# A nanobody against a Trichuris nuclear transport factor 2 domain

The surface covered by the starting nanobody centred on a helix near the target's N-terminus, flanked by a loop and short helix on one side and a β-strand on the other. The target was a nuclear transport factor 2 domain-containing protein from Trichuris. All structures and binding outcomes described here came from prediction, and none was measured.

Target sequence: MTEETSRDMTIASNVATLFLRLYHKRNLYGHLSREAENLFMPDAVLIFDGNQLTSVQNIAQFYRSVHNVTSEVIHCDAQLLRRPHMPYVVMAVVTIEVDETSATQKRVYHTLVLMKNDNHYKIKSAIVRHMPI

Starting nanobody: QVQLQESGGGLVQAGGSLRLSCAASGNSYGFLIMGWYRQAPGKEREFVAGIASIGIIDYADSVKGRFTISRDNAKNTVYLQMNSLKPEDTAVYYCAVETLVGSRYLKTQLYWGQGTQVTVSS

Folding the sequences together gives this model.
């Protein structure tokens, strides 16, 4: 793995980790506040259990409304692709999500496409599917 | 593994200013979030301010407009500039950093400093 490839994967992993933490209870202030929009490309799309959300503001607001949920990553696979003009990273992430109010657990599948924008990676697409354990 | 060196605490009059520093070392994956928590006697530890590696910043409502967080990536150091200090800001301030410990699982580890006392007198 080249030094540039390793750096790109680290930056993309940081962004994906911040995204997965949007609703993590560790930060009681709704972590990533107004500036959560900076994780997303301006034209980002979120598919959440078959429901499409567009506009970075709407996507960020959706995640700010999630409360009393903790999650843990149990699988993560990632691939850096360089086609033909810019690198992007595709990630498949599986988390176990616990609703702390009901104690209900779900397996959550995330497919993320992150694209390089200037010197940062941002989320272009997220597909999220909640499944029973 | 990760070591944190805090400095900059002390005694200051109400309305005064202090600047806290926290230098982090020992992690090859970089520091995802760096920030500050505080704990006053008899109270829970509470979030003060945090700054993510990609520049996202968050503040507790009680300090917005008075405190400014920043980081120097070359030195792996986070700073907290505290202005217009009030007696209720009196607490032990803890540096906290969260790092990736393995990229495959996006697993993180949270590390704490030893704390530095900030005392604001009336």
């Amino acid at each position: 793995m080249t030094e540039e490839t390793s750096r790109d994967m680290t930056i993309a992993s940081n962004v994906a980790t911040l995204f997965l933490r949007l609703y993590h209870k560790r930060n009681l202030y709704g972590h990533l506040s107004r500036e959560a929009e900076n994780l997303f490309m301006p034209d980002a799309v979120l598919i959440f259990d078959g429901n499409q959300l567009t506009s970075v503001q709407n996507i960020a607001q959706f995640y700010r409304s999630v409360h009393n949920v903790t999650s843990e990553v149990i699988h993560c696979d990632a691939q850096l692709l360089r086609r033909p003009h810019m690198p992007y990273v595709v990630m498949a992430v599986v988390t176990i999500e616990v609703d702390e109010t009901s104690a209900t657990q779900k397996r959550v599948y995330h497919t993320l496409v992150l694209m390089k924008n200037d010197n940062h990676y941002k989320i272009k697409s997220a597909i999220v599917r909640h499944m029973p354990i | 593994q990760v070591q944190l060196q805090e400095s900059g605490g002390g005694l200051v009059q109400a309305g005064g200013s202090l600047r806290l520093s926290c230098a982090a070392s020992g992690n090859s994956y970089g520091f995802l979030i760096m920030g500050w928590y505080r704990q006053a006697p008899g109270k829970e530890r509470e979030f003060v301010a945090g700054i993510a590696s990609i520049g996202i910043i968050d503040y507790a409502d009680s300090v917005k407009g008075r405190f400014t967080i920043s980081r120097d990536n070359a030195k792996n150091t986070v700073y907290l500039q505290m202005n217009s200090l009030k007696p209720e800001d009196t607490a032990v301030y803890y540096c906290a950093v969260e790092t990736l410990v393995g990229s495959r699982y996006l697993k993180t580890q949270l590390y704490w400093g030893q704390g530095t006392q900030v005392t604001v007198s009336s």

Residues are numbered sequentially along each chain, without an antibody numbering scheme. Every swap was made in the binder, on the best design so far, called the baseline.

Trial 1. Glu98 to Tyr, in CDR3, made predicted binding much weaker. The glutamate had formed a salt bridge with Arg21 on the target's helix, and with tyrosine no reliable pose emerged. A neutral ring cannot supply that charge pairing, which probably contributed to the loss.

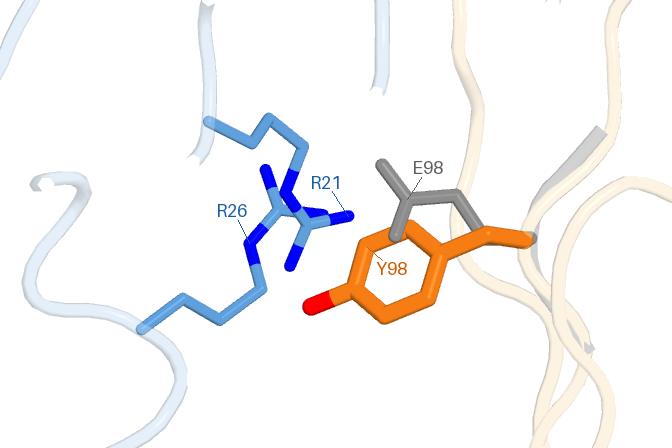
Glu98 to Tyr near target Arg21 and Arg26, with the old side chain gray, the new one orange and target residues blue. The close-ups each come from a single predicted structure, whose polar contacts are dashed; the discussion ignores those that don't recur across predictions.

Trial 2. Ile56 to Val, in CDR2, together with Glu98 to Trp, came out far behind in the prediction. Ile56 had rested against target Glu35, Asn38 and Leu39, but the variant could not be placed with confidence. Removing the partner of Arg21 again was a plausible cause, although valine's share could not be separated.

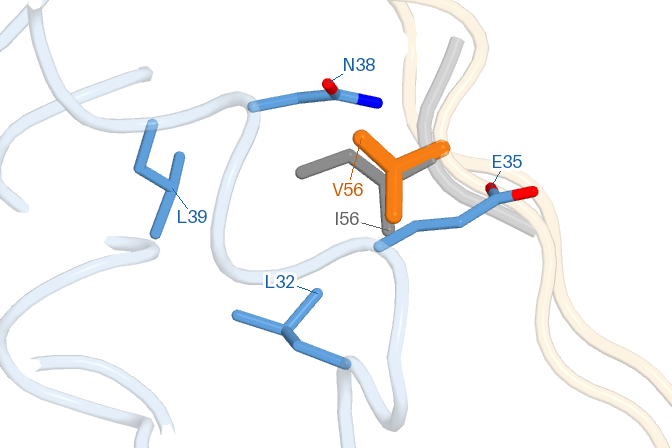
Ile56 to Val beside target Leu32, Glu35, Asn38 and Leu39.

Trial 3. With Arg104 to Val and Tyr105 to Phe, both in CDR3, computed binding went down. Arg104 had grazed target Cys76, while Tyr105 had lain against Ile74 and His75. The pair removed a charge and a hydroxyl beside the target's strand and left the pose uncertain, so neither swap could be singled out.

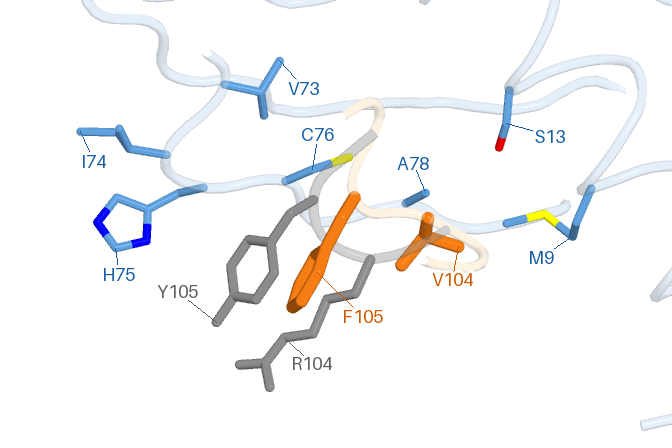
Arg104 to Val and Tyr105 to Phe near target Val73, Ile74, His75 and Cys76.

Trial 4. Leu106 to Tyr, in CDR3, was predicted to be harmful. Leucine had sat between helix and strand, against target Ser13, Val73 and Cys76. Tyrosine yielded no dependable pose, perhaps because its long, rigid side chain fitted this largely nonpolar niche poorly.

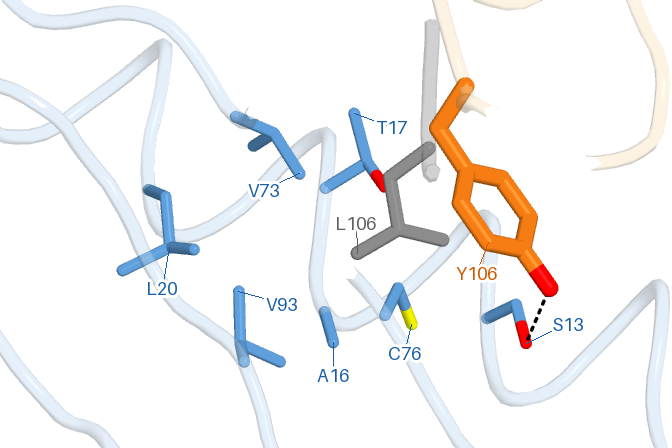
Leu106 to Tyr among target Ser13, Val73, Cys76 and Val93.

Trial 5. Ile57 to Lys, in CDR2, left predicted binding about the same, and the baseline was kept. Both side chains only brushed target Glu35, so the added positive charge made no salt bridge. Binder Asp58 gained contact with target His31, while binder Ile54 lost contact with Val15.

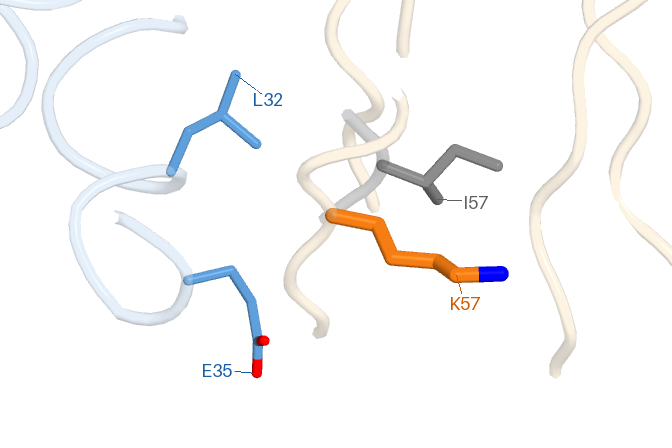
Ile57 to Lys near target Leu32 and Glu35.

Trial 6. The variant carrying Ile56 to Asn was predicted to bind more weakly. Isoleucine's packing against target Glu35, Asn38 and Leu39 gave way to an uncertain pose. An amide is costly to bury without hydrogen-bond partners, which suggested that this spot preferred hydrocarbon despite its polar neighbours.

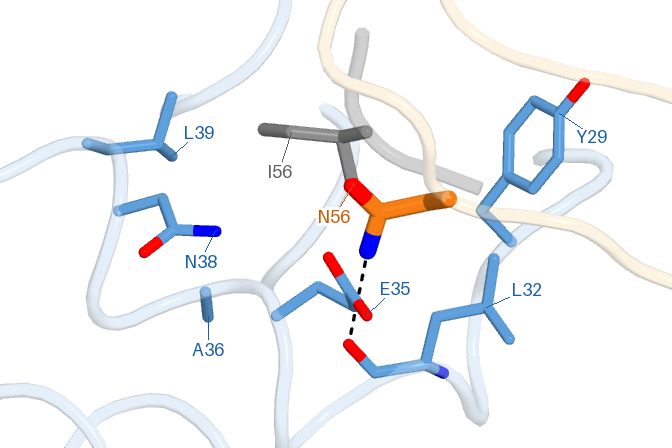
Ile56 to Asn beside target Glu35, Asn38 and Leu39.

Trial 7. Leu106 to Thr came out behind in the prediction. No trustworthy pose replaced leucine's contacts with target Ser13, Val73 and Cys76. Threonine is shorter and more polar, and since the larger tyrosine had also lost ground, the niche seemed to select for both size and nonpolar character.

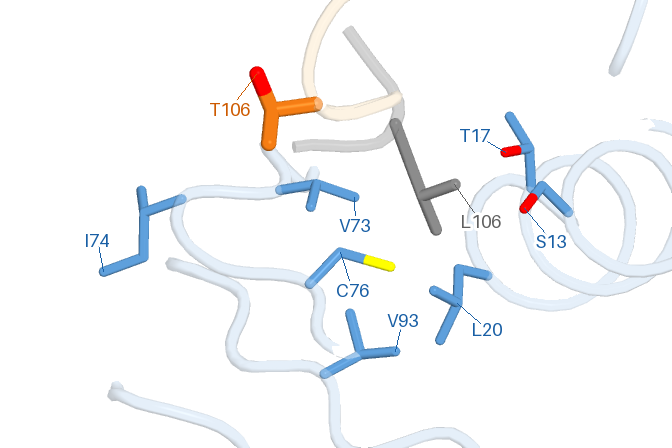
Leu106 to Thr among target Ser13, Val73, Cys76 and Val93.

Trial 8. After Ile56 to Gln, predicted binding was weaker. As with asparagine, the model settled on no clear arrangement against target Glu35, Asn38 and Leu39. An extra methylene did not rescue the amide, pointing to polarity or lost branching more than to length.

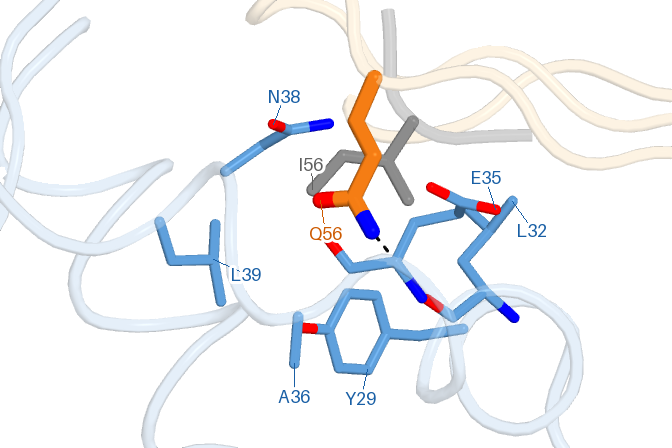
Ile56 to Gln beside target Glu35, Asn38 and Leu39.

Trial 9. Gly30 to Ser, in CDR1, combined with Ile56 to Val, made predicted binding much stronger, and both swaps entered the baseline. Glycine had made no lasting contact, whereas serine lightly touched target Thr10 and Asn14. Val56 kept target Glu35 and Asn38 and exchanged Leu39 for Leu32. Binder Tyr29 now lay against target Arg7, Thr10 and Ile11, although binder Ser53 lost its hydrogen bond to Asn14 and Ile54 its contact with Val15. Serine may have steadied CDR1 while valine preserved nonpolar packing, but neither was tested alone.

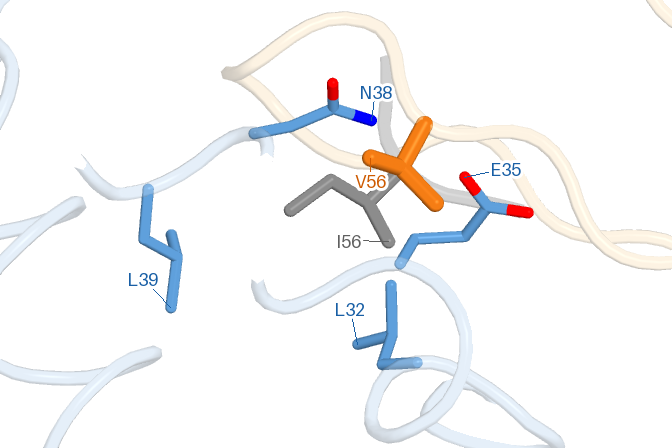
Ile56 to Val beside target Leu32, Glu35, Asn38 and Leu39.

Trial 10. Ile33 to Pro, in CDR1, sent computed binding sharply down. In the new baseline, isoleucine had leaned on Leu28 and Tyr29 of the target's loop, while the proline variant had no credible pose. Proline restricts the backbone and removes its amide hydrogen, either of which may have distorted the binder here.

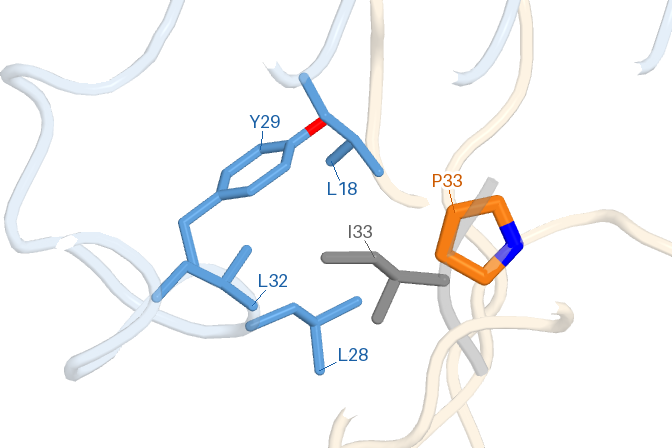
Ile33 to Pro near target Leu18, Leu28, Tyr29 and Leu32.

Trial 11. Leu100 to Tyr, in CDR3, was predicted to be harmful. Leucine had only skimmed target Thr10, Ser13, Asn14 and Thr17. Tyrosine packed against Ser13 and Asn14 and hydrogen-bonded to their backbone, as well as to Asn14 and Thr17, and a few contacts appeared elsewhere. However, binder Tyr29 left target Ile11, Tyr105 left Ile74, and Arg104 lost a backbone hydrogen bond to Cys76. The richer local contacts may have come at the expense of the neighbouring fit.

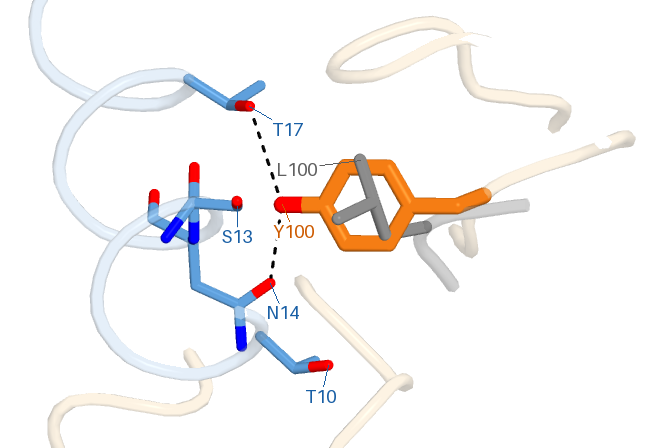
Leu100 to Tyr against target Thr10, Ser13, Asn14 and Thr17.

Trial 12. With Ile33 to Gly, the nanobody was predicted to bind more tightly, and this became the baseline. Glycine kept only faint contact with target Leu28 and Tyr29. Binder Phe47, in the framework, now met target Tyr29 and Gly30, and binder Ala96 met Leu28, though Asp58 lost its packing on target His31. Removing the side chain apparently let the target's loop settle closer, without the backbone restraint that proline had imposed.

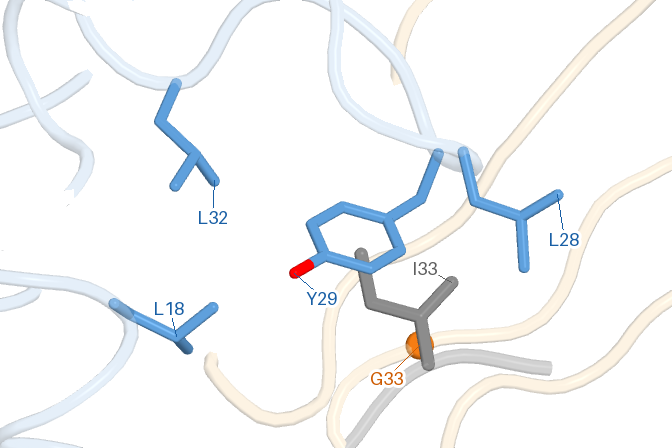
Ile33 to Gly near target Leu18, Leu28, Tyr29 and Leu32.

Trial 13. Leu110 to Asp, in CDR3, came out ahead in the prediction and was carried forward. Leucine had pressed on target Leu28, which aspartate hardly reached, and binder Glu98 gained packing against target Tyr29. Aspartate made no salt bridge with the target. The smaller residue may have given the loop more room, but the contacts did not fully explain the gain.

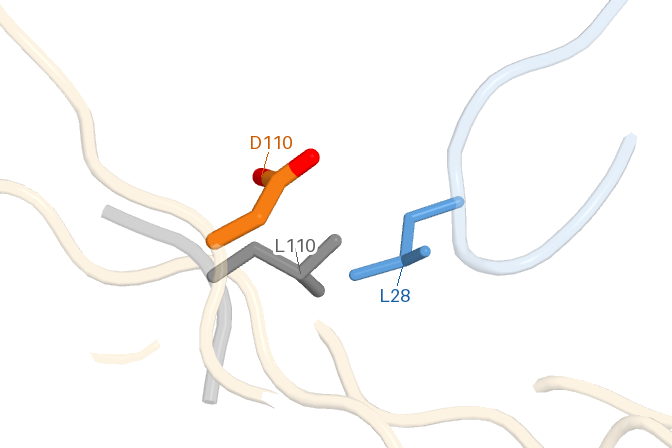
Leu110 to Asp beside target Leu28.

Trial 14. Leu32 to Ile, in CDR1, with Gly55 to Arg, in CDR2, made predicted binding far weaker. Binder Leu32 had bridged target Asn14, Thr17, Leu18 and Tyr29, and Gly55 had just reached Glu35. The pose moved, and neither new residue held a stable contact. Binder Tyr29 lost its hold on target Thr10 and Asn14, and Asp58 its salt bridge with Arg26. Either the altered branching or the bulky arginine could have been responsible.

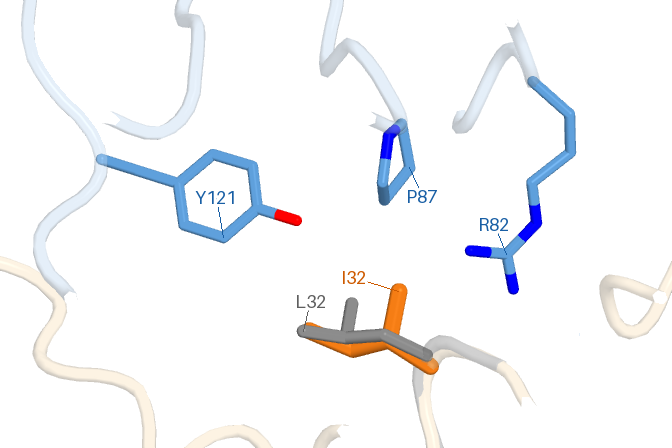
Leu32 to Ile, shown with target Arg82, Pro87 and Tyr121.

Trial 15. Leu106 to Arg and Thr108 to Leu, both in CDR3, were together predicted to be very harmful. Leu106 had nestled against target Ser13, Val73, Cys76 and Val93, and Thr108 had hydrogen-bonded to Arg21. No convincing pose remained. Putting a charge in the nonpolar niche and removing the hydroxyl beside Arg21 were both plausible costs.

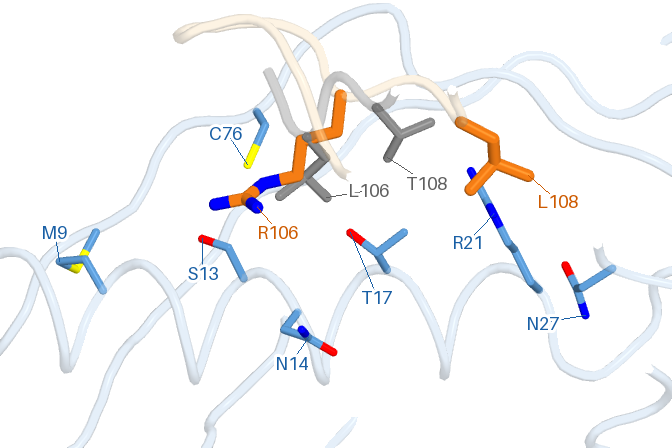
Leu106 to Arg and Thr108 to Leu near target Ser13, Thr17, Arg21 and Cys76.

Trial 16. Computed binding went down steeply with Met34 to Tyr, in CDR1. Methionine had only grazed target Tyr29, and the new tyrosine made no persistent contact. The binder changed position and its Asp58 lost the salt bridge to target Arg26. This methionine usually points into a nanobody's core, so the ring may have disturbed the support for the binding loops.

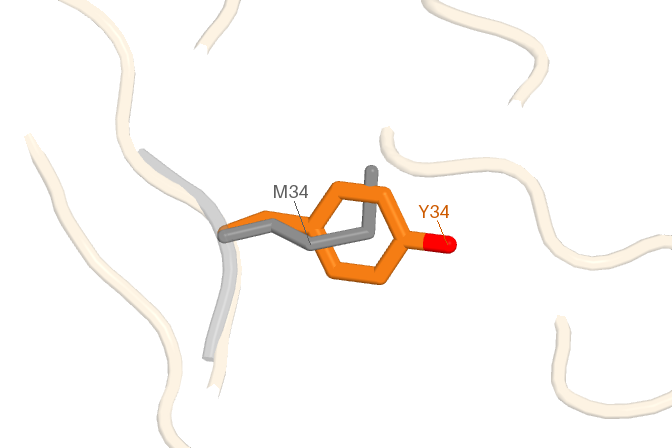
Met34 to Tyr, with no target residue drawn.

Trial 17. Tyr105 to Thr was predicted to be harmless but brought no clear gain, so the baseline stood. Tyrosine had by then only skirted target Val73, His75 and Cys76, and threonine still brushed Val73 and Cys76. Binder Ser103 gained packing on target Met9 and Thr10 and a backbone hydrogen bond to Ser13. The ring thus appeared dispensable in this setting.

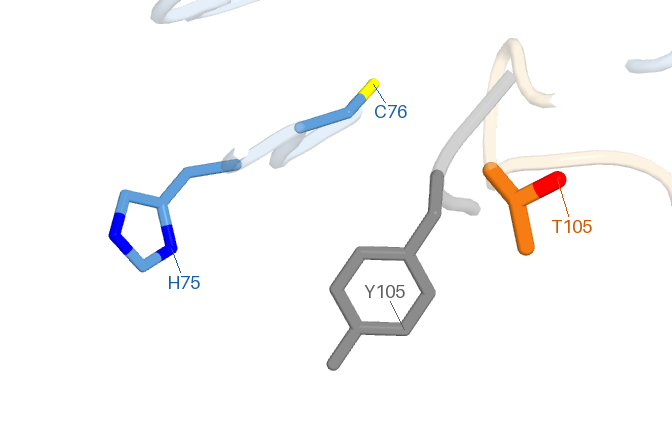
Tyr105 to Thr near target His75 and Cys76.

Trial 18. Ile57 to Asp with Glu98 to Asp came out far behind in the prediction, with no well-defined pose. Ile57 had lain at the fringe of target Glu35. Glu98 had paired with target Arg21 and had both hydrogen-bonded to and packed against target Tyr29. Asp98 may have been too short for these partners, or Asp57 may have been repelled by Glu35.

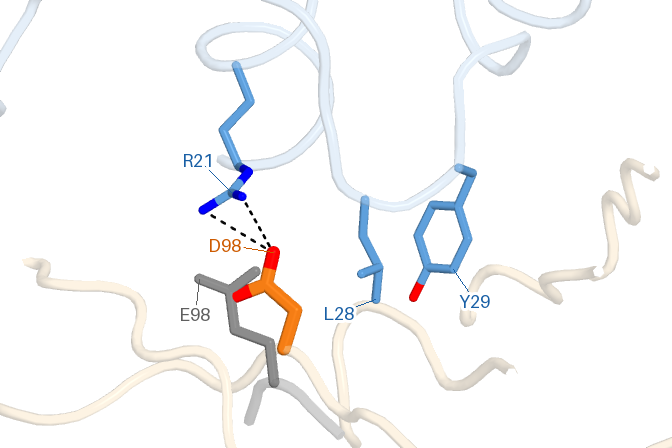
Glu98 to Asp near target Arg21, Leu28 and Tyr29.

The best design overall was that of trial 13, which carried Gly30 to Ser, Ile33 to Gly, Ile56 to Val and Leu110 to Asp. Its modelled interface was confident, and it was predicted to bind much more tightly than the starting nanobody.

Final nanobody: QVQLQESGGGLVQAGGSLRLSCAASGNSYSFLGMGWYRQAPGKEREFVAGIASIGVIDYADSVKGRFTISRDNAKNTVYLQMNSLKPEDTAVYYCAVETLVGSRYLKTQDYWGQGTQVTVSS

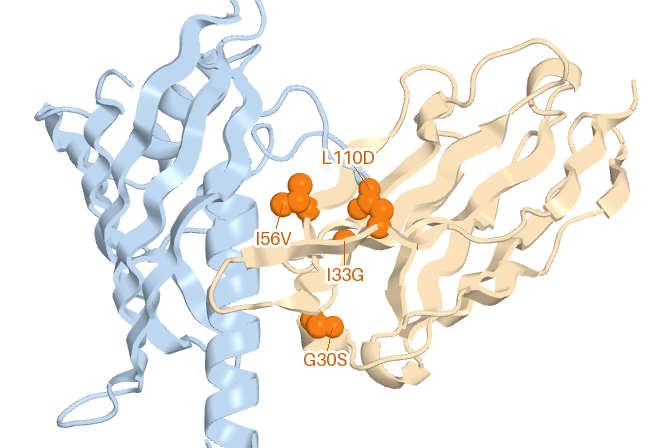
The whole final complex, with the target pale blue, the binder pale orange and the side chains that differ from the start as orange spheres.

Along the target's helix, the predictions favored a design with binder Tyr29 against Arg7, Thr10 and Ile11, binder Leu32 against Asn14, Thr17 and Leu18, and binder Ile54 against Leu18 and Leu39. They favored leucine at binder position 106, between helix and strand, and a branched nonpolar residue at 56, with valine there accompanied by Ser30. Charge pairing completed the modelled site: binder Glu98, supported by a hydrogen bond from Thr108, met target Arg21, and binder Asp58 met Arg26 and Arg34.

The target's loop appeared to need room. Glycine at binder position 33 and aspartate at 110 were favored, leaving target Leu28 against binder Tyr37, Ala96 and Trp112, and target Tyr29 against binder Leu32, Phe47, Ala52 and Glu98. Lysine at 57 and threonine at 105 were tolerated. The predictions argued against amides at 56, proline at 33, tyrosine at 34 or 100, and every tested design that gave up Glu98 or Leu106.